# A minibinder for a Bacteroidales HD domain, change by change

A methionine sits at the heart of this site, its long, flexible side chain extending from a helix among leucines and isoleucines. It belongs to the target, an HD domain-containing protein from Bacteroidales, and a 68-residue minibinder was designed to cover it. All the structures and binding changes described here came from computation, and none was observed in an experiment.

Target sequence: MTPNDSTSPTVRYKLSPEEEDRLVEAEFQDVLAGYLSSNHRKKVEIIERAFRFAKEAHKGIRRRSGEPYILHPIAVAKIASQEIGLGSTSICAALLHDVVEDTEYTVEDIEQHFGKKIAQLVAGLTKISGGIFGDKASAQAENFRKLLLTMGEDIRVVLIKMADRLHNMRT

Starting binder: DEEEKEFLKFLVKIFIKKVPKKFKKDNENEELEELLKKVEKLIEKGDEKAMEKLIKIAFSIFRKFHVD

The predicted pose of the binder on its target:
Amino acid sequence: MTPNDSTSPTVRYKLSPEEEDRLVEAEFQDVLAGYLSSNHRKKVEIIERAFRFAKEAHKGIRRRSGEPYILHPIAVAKIASQEIGLGSTSICAALLHDVVEDTEYTVEDIEQHFGKKIAQLVAGLTKISGGIFGDKASAQAENFRKLLLTMGEDIRVVLIKMADRLHNMRT
Amino acid sequence: DEEEKEFLKFLVKIFIKKVPKKFKKDNENEELEELLKKVEKLIEKGDEKAMEKLIKIAFSIFRKFHVD
Repeated sequence: MTPNDSTSPTVRYKLSPEEEDRLVEAEFQDVLAGYLSSNHRKKVEIIERAFRFAKEAHKGIRRRSGEPYILHPIAVAKIASQEIGLGSTSICAALLHDVVEDTEYTVEDIEQHFGKKIAQLVAGLTKISGGIFGDKASAQAENFRKLLLTMGEDIRVVLIKMADRLHNMRT
Repeated sequence: DEEEKEFLKFLVKIFIKKVPKKFKKDNENEELEELLKKVEKLIEKGDEKAMEKLIKIAFSIFRKFHVD
């Protein structure tokens, strides 16, 4: 990776609000580019809605490195679209996966805005984020059972979680 | 770290169980068998480089074999 392209998130942060917004928008366009390259996809509108919802929900929230938090869900969605080739339901779930965990929105709010399938994926991702591998290793049986049920129902939860972990390894 | 590595190994094992049986029996299955052997080696090696490769192989299996 070139030095200037790869170092910007960890350099002393000097982007104006307008430059930050352009960065966020550009990263989201990469998500769409991956989705469109998989062809036969007509659901750009719901992906855009999911991005706008997540962007607003994470407004003002920063990663420890100082950049807008929304860049993390975008990066996970980018992996989902470009590296895995997942469809719109999974891309939306990737964009939304931290909304329930990090904000006051609930899985029911996600269902109301985006439908049952997307909400089910977000619910599955939320369950495995908070439970099975925390500091409560000895009493993890209930969370482990929830994880098995979730992953047994929909492999997309597993793939999105792998994308999440891959992004964490890269950053 | 170690907890994250164990979680990733668990995710990959779950994912591999979902590979459709129809892909495990034909000539296309030689490529799949090679990938699965590589997965086994990477799980045992367990370093960060191996973990990243493990995830990428899982993605490749999904793309090529439509694990759904």

The methionine is the target's M162. The starting binder approached it with helix 1, carrying L11, V12 and F15, and helix 4, carrying I55, A58 and F59. A script chose the changes, and each mutant was built on and compared with the current lead, the best design up to that point.

## A58F

Bearing A58F, the binder was predicted to bind far less strongly. A58, on binder helix 4, had rested its methyl group against the target's M162, whereas the phenylalanine version could not be placed on the target with confidence. A benzyl group probably needed more room than this crowded spot offered. The starting design remained the lead.

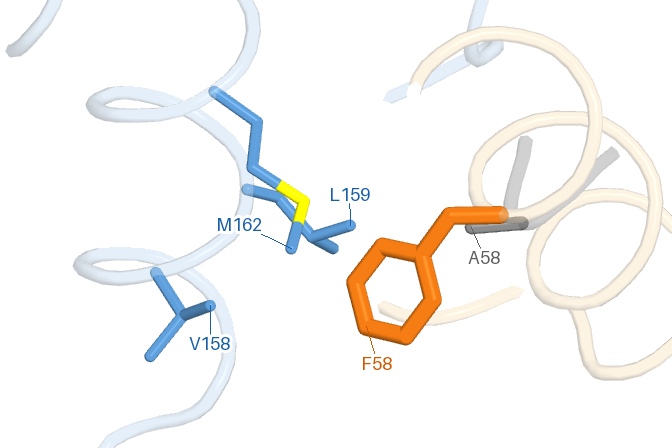
A58F beside target V158, L159 and M162, with the old side chain in gray, the new one in orange and target residues in blue. The close-ups each come from a single predicted structure, whose polar contacts are dashed; the text goes by what most predictions agree on, which may be fewer bonds.

## V12G

With V12G in place, predicted affinity fell sharply. V12 had met the target's M162 from helix 1, and without it no reliable complex emerged. Glycine removes the nonpolar side chain and also makes a helix more flexible, so either lost packing or a less stable helix could have been responsible. The change was dropped.

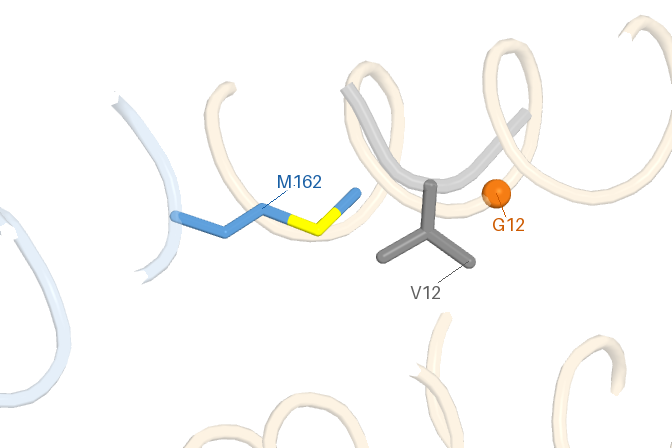
V12G near target M162, with the mutant superimposed on the earlier design's pose.

## F59W

The computed verdict on F59W was a large loss of affinity. F59, on binder helix 4, had occupied a hydrophobic pocket formed by the target's I79, I84, L159, M162 and A163. Tryptophan kept the aromatic character, yet left the binding mode uncertain. Its larger double ring may not have fitted a space that suited phenylalanine. The lead kept F59.

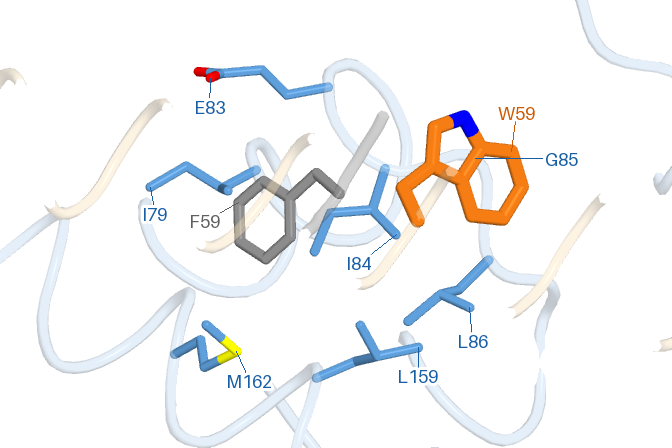
F59W among target I79, E83, I84, L86, L159 and M162.

## L11F, E52D and R63I

Carrying L11F, E52D and R63I, the binder was expected to hold the target far more weakly. On helix 1, L11 had nestled among target M151, V158, K161 and M162. On helix 4, E52 had touched target L166, while R63 lay against target I84 and hydrogen-bonded to the backbone of target E83.

The mutant had no dependable pose and was discarded. Added bulk at 11, a shorter reach at 52 and a missing hydrogen-bond donor at 63 were all possible causes.

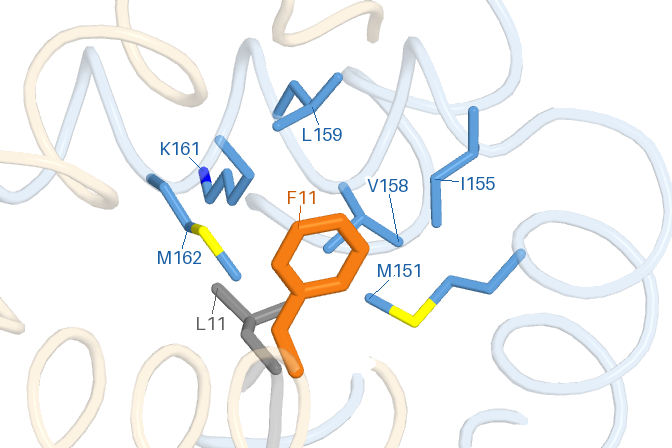
L11F near target M151, V158, K161 and M162, with the mutant overlaid on the earlier design's pose.

## E4D, L11I and E48V

When the binder took on E4D, L11I and E48V, its modelled affinity dropped steeply. E4, early in helix 1, had formed a salt bridge with the target's R165, and E48 on helix 4 had only grazed target M169.

Aspartate keeps glutamate's charge but has less reach, and isoleucine branches closer to the backbone than leucine, which might have disturbed the fit of position 11 near target V158 and M162. With three changes and no trustworthy complex, the cause stayed open. None was kept.

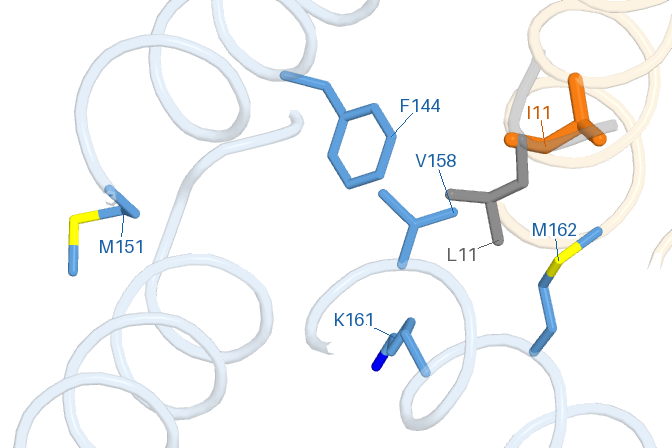
L11I with target F144, M151, V158, K161 and M162.

## F59I

For F59I, the prediction was much weaker binding than the current lead's. Isoleucine is as greasy as the pocket around target I79, I84 and L159 would seem to require, but the model found no convincing way to dock the mutant. Together with F59W, this suggested that shape mattered as well as hydrophobicity: a shorter, branched side chain probably could not fill the space taken by the flat ring. F59 stayed.

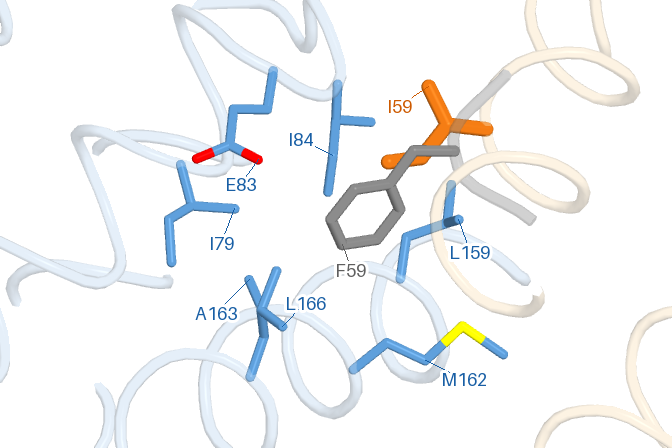
F59I in the pocket lined by target I79, I84, L159, M162 and A163.

## L8F, E52D and R63L

With L8F, E52D and R63L, the binder was predicted to bind much less tightly. L8, on helix 1, had only brushed the target's R165 and M169, and the mutant's position on the target was too uncertain to show what a ring did there.

Like the earlier L11F combination, this one shortened the binder's E52 and removed the group that let R63 hydrogen-bond to target E83. That made both positions suspects without isolating either. The lead was unchanged.

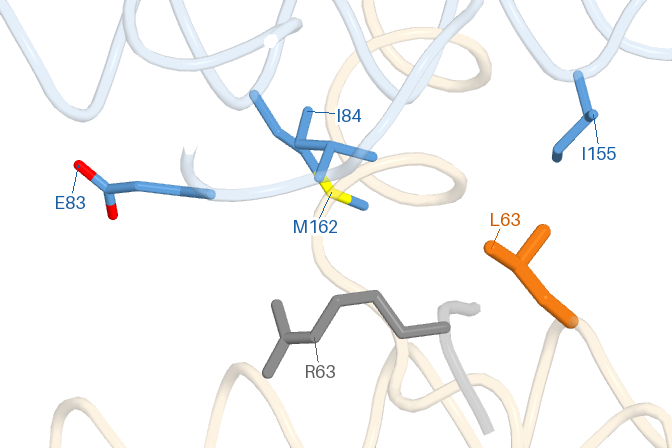
R63L near target E83 and I84, with the mutant placed on the earlier design's pose.

## E52A

Once the binder carried E52A, its computed affinity fell, plainly though not drastically. Glutamate had lain against the target's L166, while alanine only skimmed L166 and M169. The binder's E48 and I55 picked up packing with target M169, but helix 1 lost contacts: L11 with target K161, V12 with target M162 and K18 with target G152.

A charged residue can pack through its carbon stem, and E52 seemed to do so, perhaps helping to set the angle of the whole binder. It was retained.

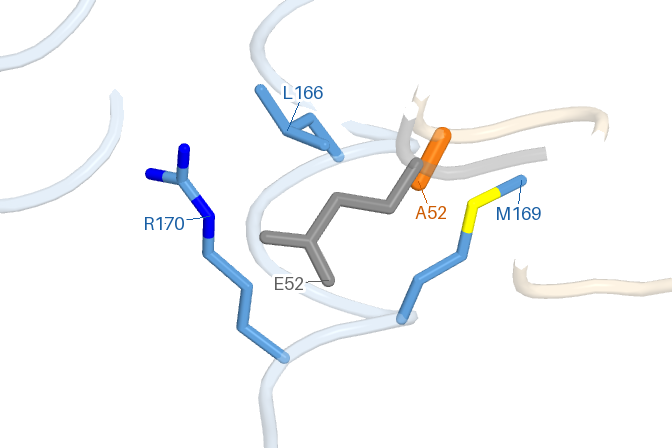
E52A beside target L166, M169 and R170.

## F59E

The forecast for F59E was a severe loss of affinity. In place of the ring that had met target I79, I84, L159, M162 and A163, the binder offered a carboxylate, and no credible complex resulted. Burying a charge without a partner is costly, which probably compounded the loss of the ring. The mutant was set aside.

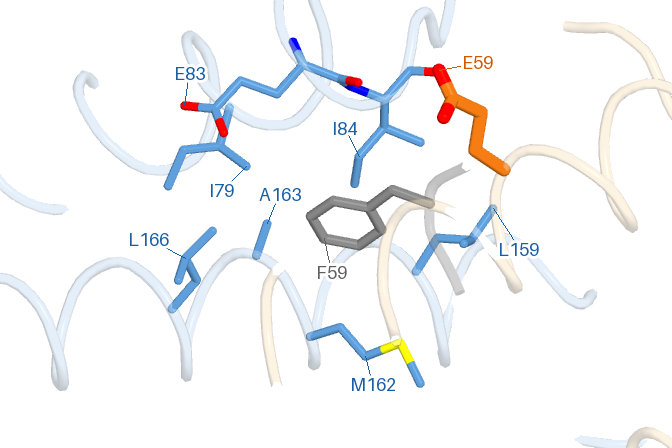
F59E facing target I79, I84, L159, M162 and A163.

## F59R

Bearing F59R, the binder was expected to bind far less strongly, and its pose was unresolved. Arginine has a long carbon stem, but it ends in a charged group poorly suited to the pocket around target I79 and L159. Larger, smaller, acidic and basic replacements had now all fared badly, pointing to a need for phenylalanine's particular size and nonpolar shape. The starting design still led.

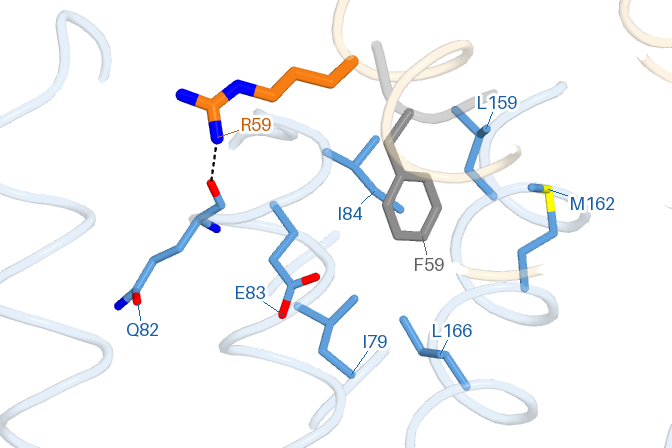
F59R with target I79, Q82, E83, I84, L159 and M162.

## F10Y, L11V and V67I

With F10Y, L11V and V67I together, predicted affinity declined. On helix 1, the ring at position 10 exchanged target F144 for R145. Valine at 11 still reached target V158 and M162, but no longer M151 or K161. In the binder's tail, V67's faint touch on target I155 gave way to no consistent contact.

The binder's V12 and F15 also lost target M162, and its I14 lost target M151. Looser packing along helix 1 was a plausible explanation, though the smaller valine could not be blamed alone. These changes were not carried forward.

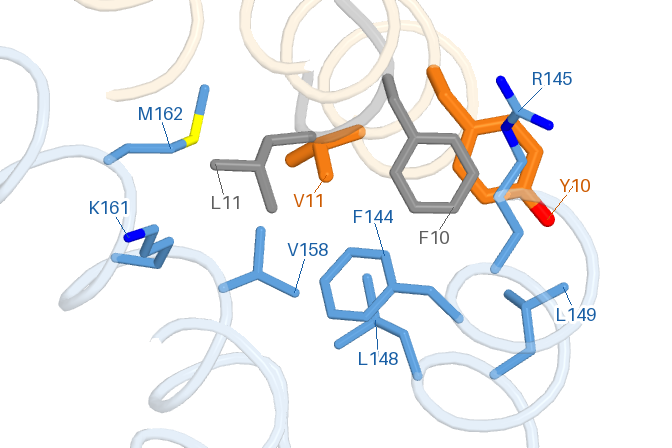
L11V and F10Y near target F144, R145, L148, V158, K161 and M162.

## M51Q, I55F and R63A

The modelled result of M51Q, I55F and R63A was a large drop in affinity. All three lay on binder helix 4, where M51 had contacted target M169, I55 had covered target M162 and L166, and R63 had reached target E83 and I84.

The mutant lacked a well-defined binding mode and was rejected. A more polar residue at 51, crowding at 55 or the loss of the arginine could each have contributed.

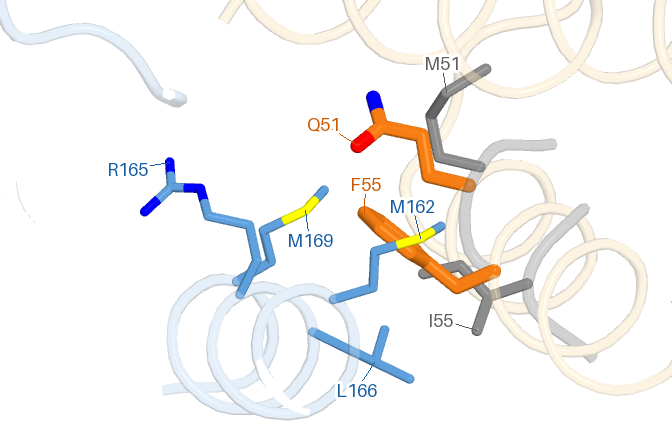
I55F and M51Q beside target M162, R165, L166 and M169.

## K18R

Carrying K18R, the binder was predicted to bind more strongly. K18, on helix 1, had touched the target's G152 and I155 and donated a hydrogen bond to the G152 backbone. Arginine kept the I155 contact and bonded to the backbone of target M151 instead.

Exposed carbonyls in a loop are natural partners for arginine, whose broad tip can donate hydrogen bonds in several directions. That may have given it a better fit than lysine. The K18R mutant became the current lead.

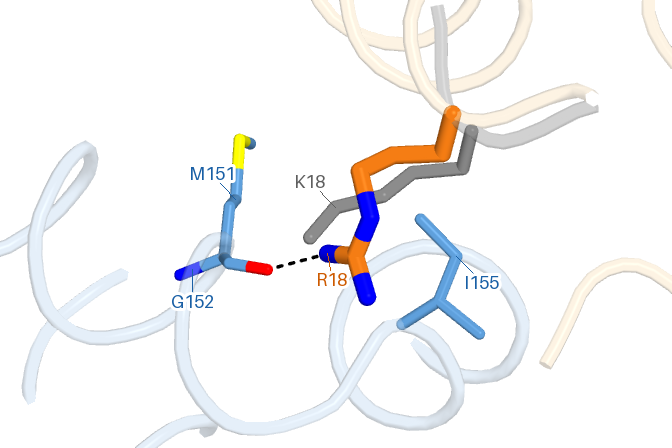
K18R next to target M151, G152 and I155.

## E3K, E4Y and F7E

When E3K, E4Y and F7E were added at the start of helix 1, computed affinity rose. In the K18R lead, E3 had touched target F133 and hydrogen-bonded to the backbone of target G134; lysine simply rested against G134. Tyrosine at 4 traded a salt bridge with target R165 for packing against it, a common arrangement for an aromatic ring and an arginine. F7 had contacted target I128, F133 and K161, whereas glutamate lay along target I132 and F133.

Farther along, the binder's I14 gained contact with target L148 and its R18 with target M151, while its L8 lost target R165. The helix may have settled more comfortably, but the contacts did not clearly explain a gain that came despite a lost salt bridge and hydrogen bond. All three changes entered the lead, with none individually credited.

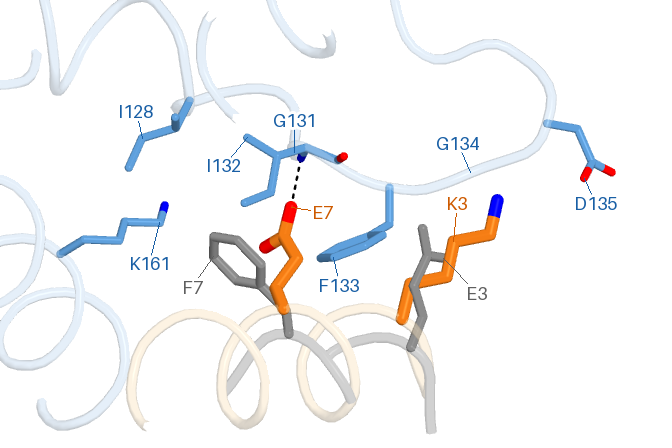
F7E and E3K near target I128, I132, F133, G134 and K161.

## K17Q

For K17Q, predicted affinity was about the same as the current lead's. K17, on helix 1, had leaned on the target's M151, while glutamine only lightly touched L149 and M151. The binder's R18 gained a hydrogen bond to the backbone of target L148, perhaps compensating. The positive charge at 17 appeared dispensable, but with no clear gain the lead kept lysine.

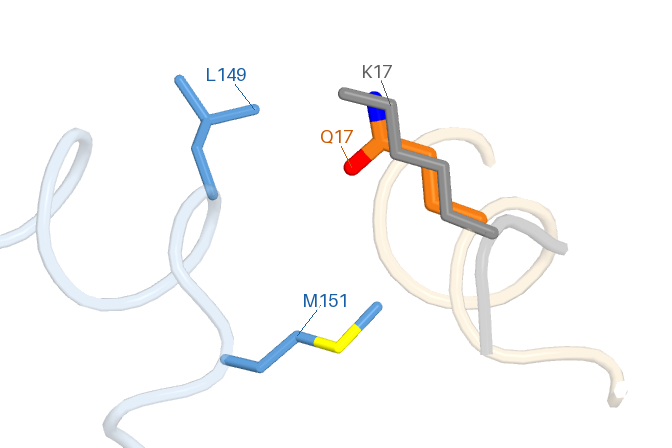
K17Q near target L149 and M151.

## E34R, E48R and I55A

Bearing E34R, E48R and I55A, the binder was expected to bind with essentially unchanged strength. Position 34, on helix 3, made no lasting target contact either way. On helix 4, arginine at 48 turned a glancing contact with target M169 into a hydrogen bond to its backbone. Alanine at 55 kept target L166 but gave up M162 and R165.

The binder's F59 lost target L159 and A163, while its Y4 reached target N168 and its E7 formed a salt bridge with target R165. New polar contacts may have offset the thinner packing, so this did not show that I55A alone was harmless. The lead stayed as it was.

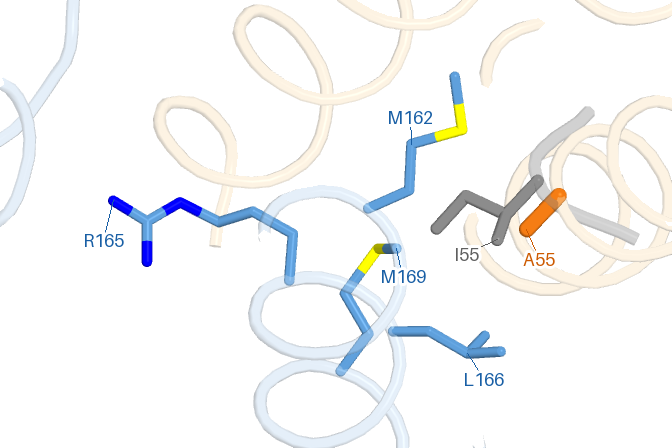
I55A with target M162, R165, L166 and M169.

## F62Y

With F62Y in place, modelled affinity held roughly steady. On binder helix 4, both rings lay against the target's I84, L86 and L159. The added hydroxyl made no new hydrogen bond to the target and apparently found enough room to do no harm. F62 was kept.

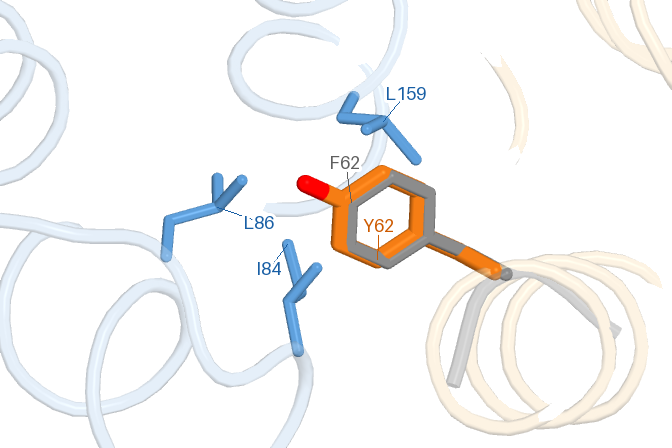
F62Y against target I84, L86 and L159.

## What this target wants from a binder

The best design combined E3K, E4Y, F7E and K18R. It had a confidently modelled interface and was predicted to bind far better than the starting design.

Final binder: DEKYKEELKFLVKIFIKRVPKKFKKDNENEELEELLKKVEKLIEKGDEKAMEKLIKIAFSIFRKFHVD

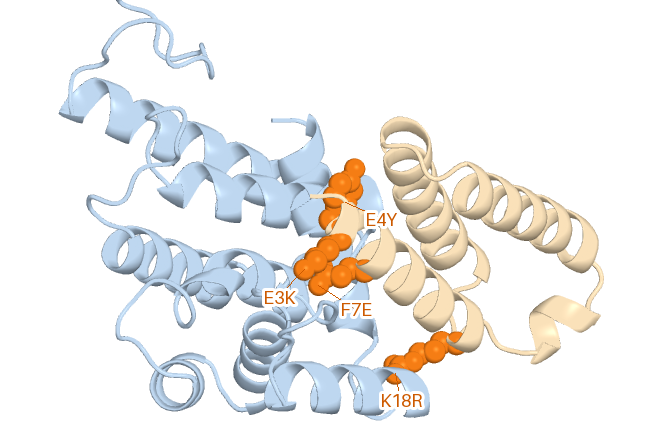
The final complex, with the target in pale blue, the binder in pale orange and the side chains changed from the start as orange spheres.

The predictions favored a closely fitted hydrophobic center. Phenylalanine at binder position 59 suited the pocket of target I79, I84, L159, M162 and A163, while position 62 accepted either phenylalanine or tyrosine. Around target M162, they favored a small residue at binder position 58 and valine over glycine at 12. The binder's F10, L11, I14 and F15 extended the nonpolar surface over target L148, L149, I155, V158 and L159. Leucine remained the safest choice at 11, although its replacements were only tested alongside other changes.

At the edges, the predictions favored long side chains: glutamate over alanine at binder position 52, against target L166, and arginine at 18, beside the target loop. In the final model, R18 bonded to the backbone of target E153, suggesting that the loop mattered more than any one carbonyl. R63 seemed worth keeping for its bond to target E83, again on evidence from combined changes. K3, Y4 and E7 were favored as a set, facing target I132 to G134 and R165.

The changes to avoid, by these predictions, were bulk at binder position 58, glycine at 12, alanine at 52, and a charge or a different shape at 59. The gains came from the rim of the interface, with the residues around the central methionine left intact.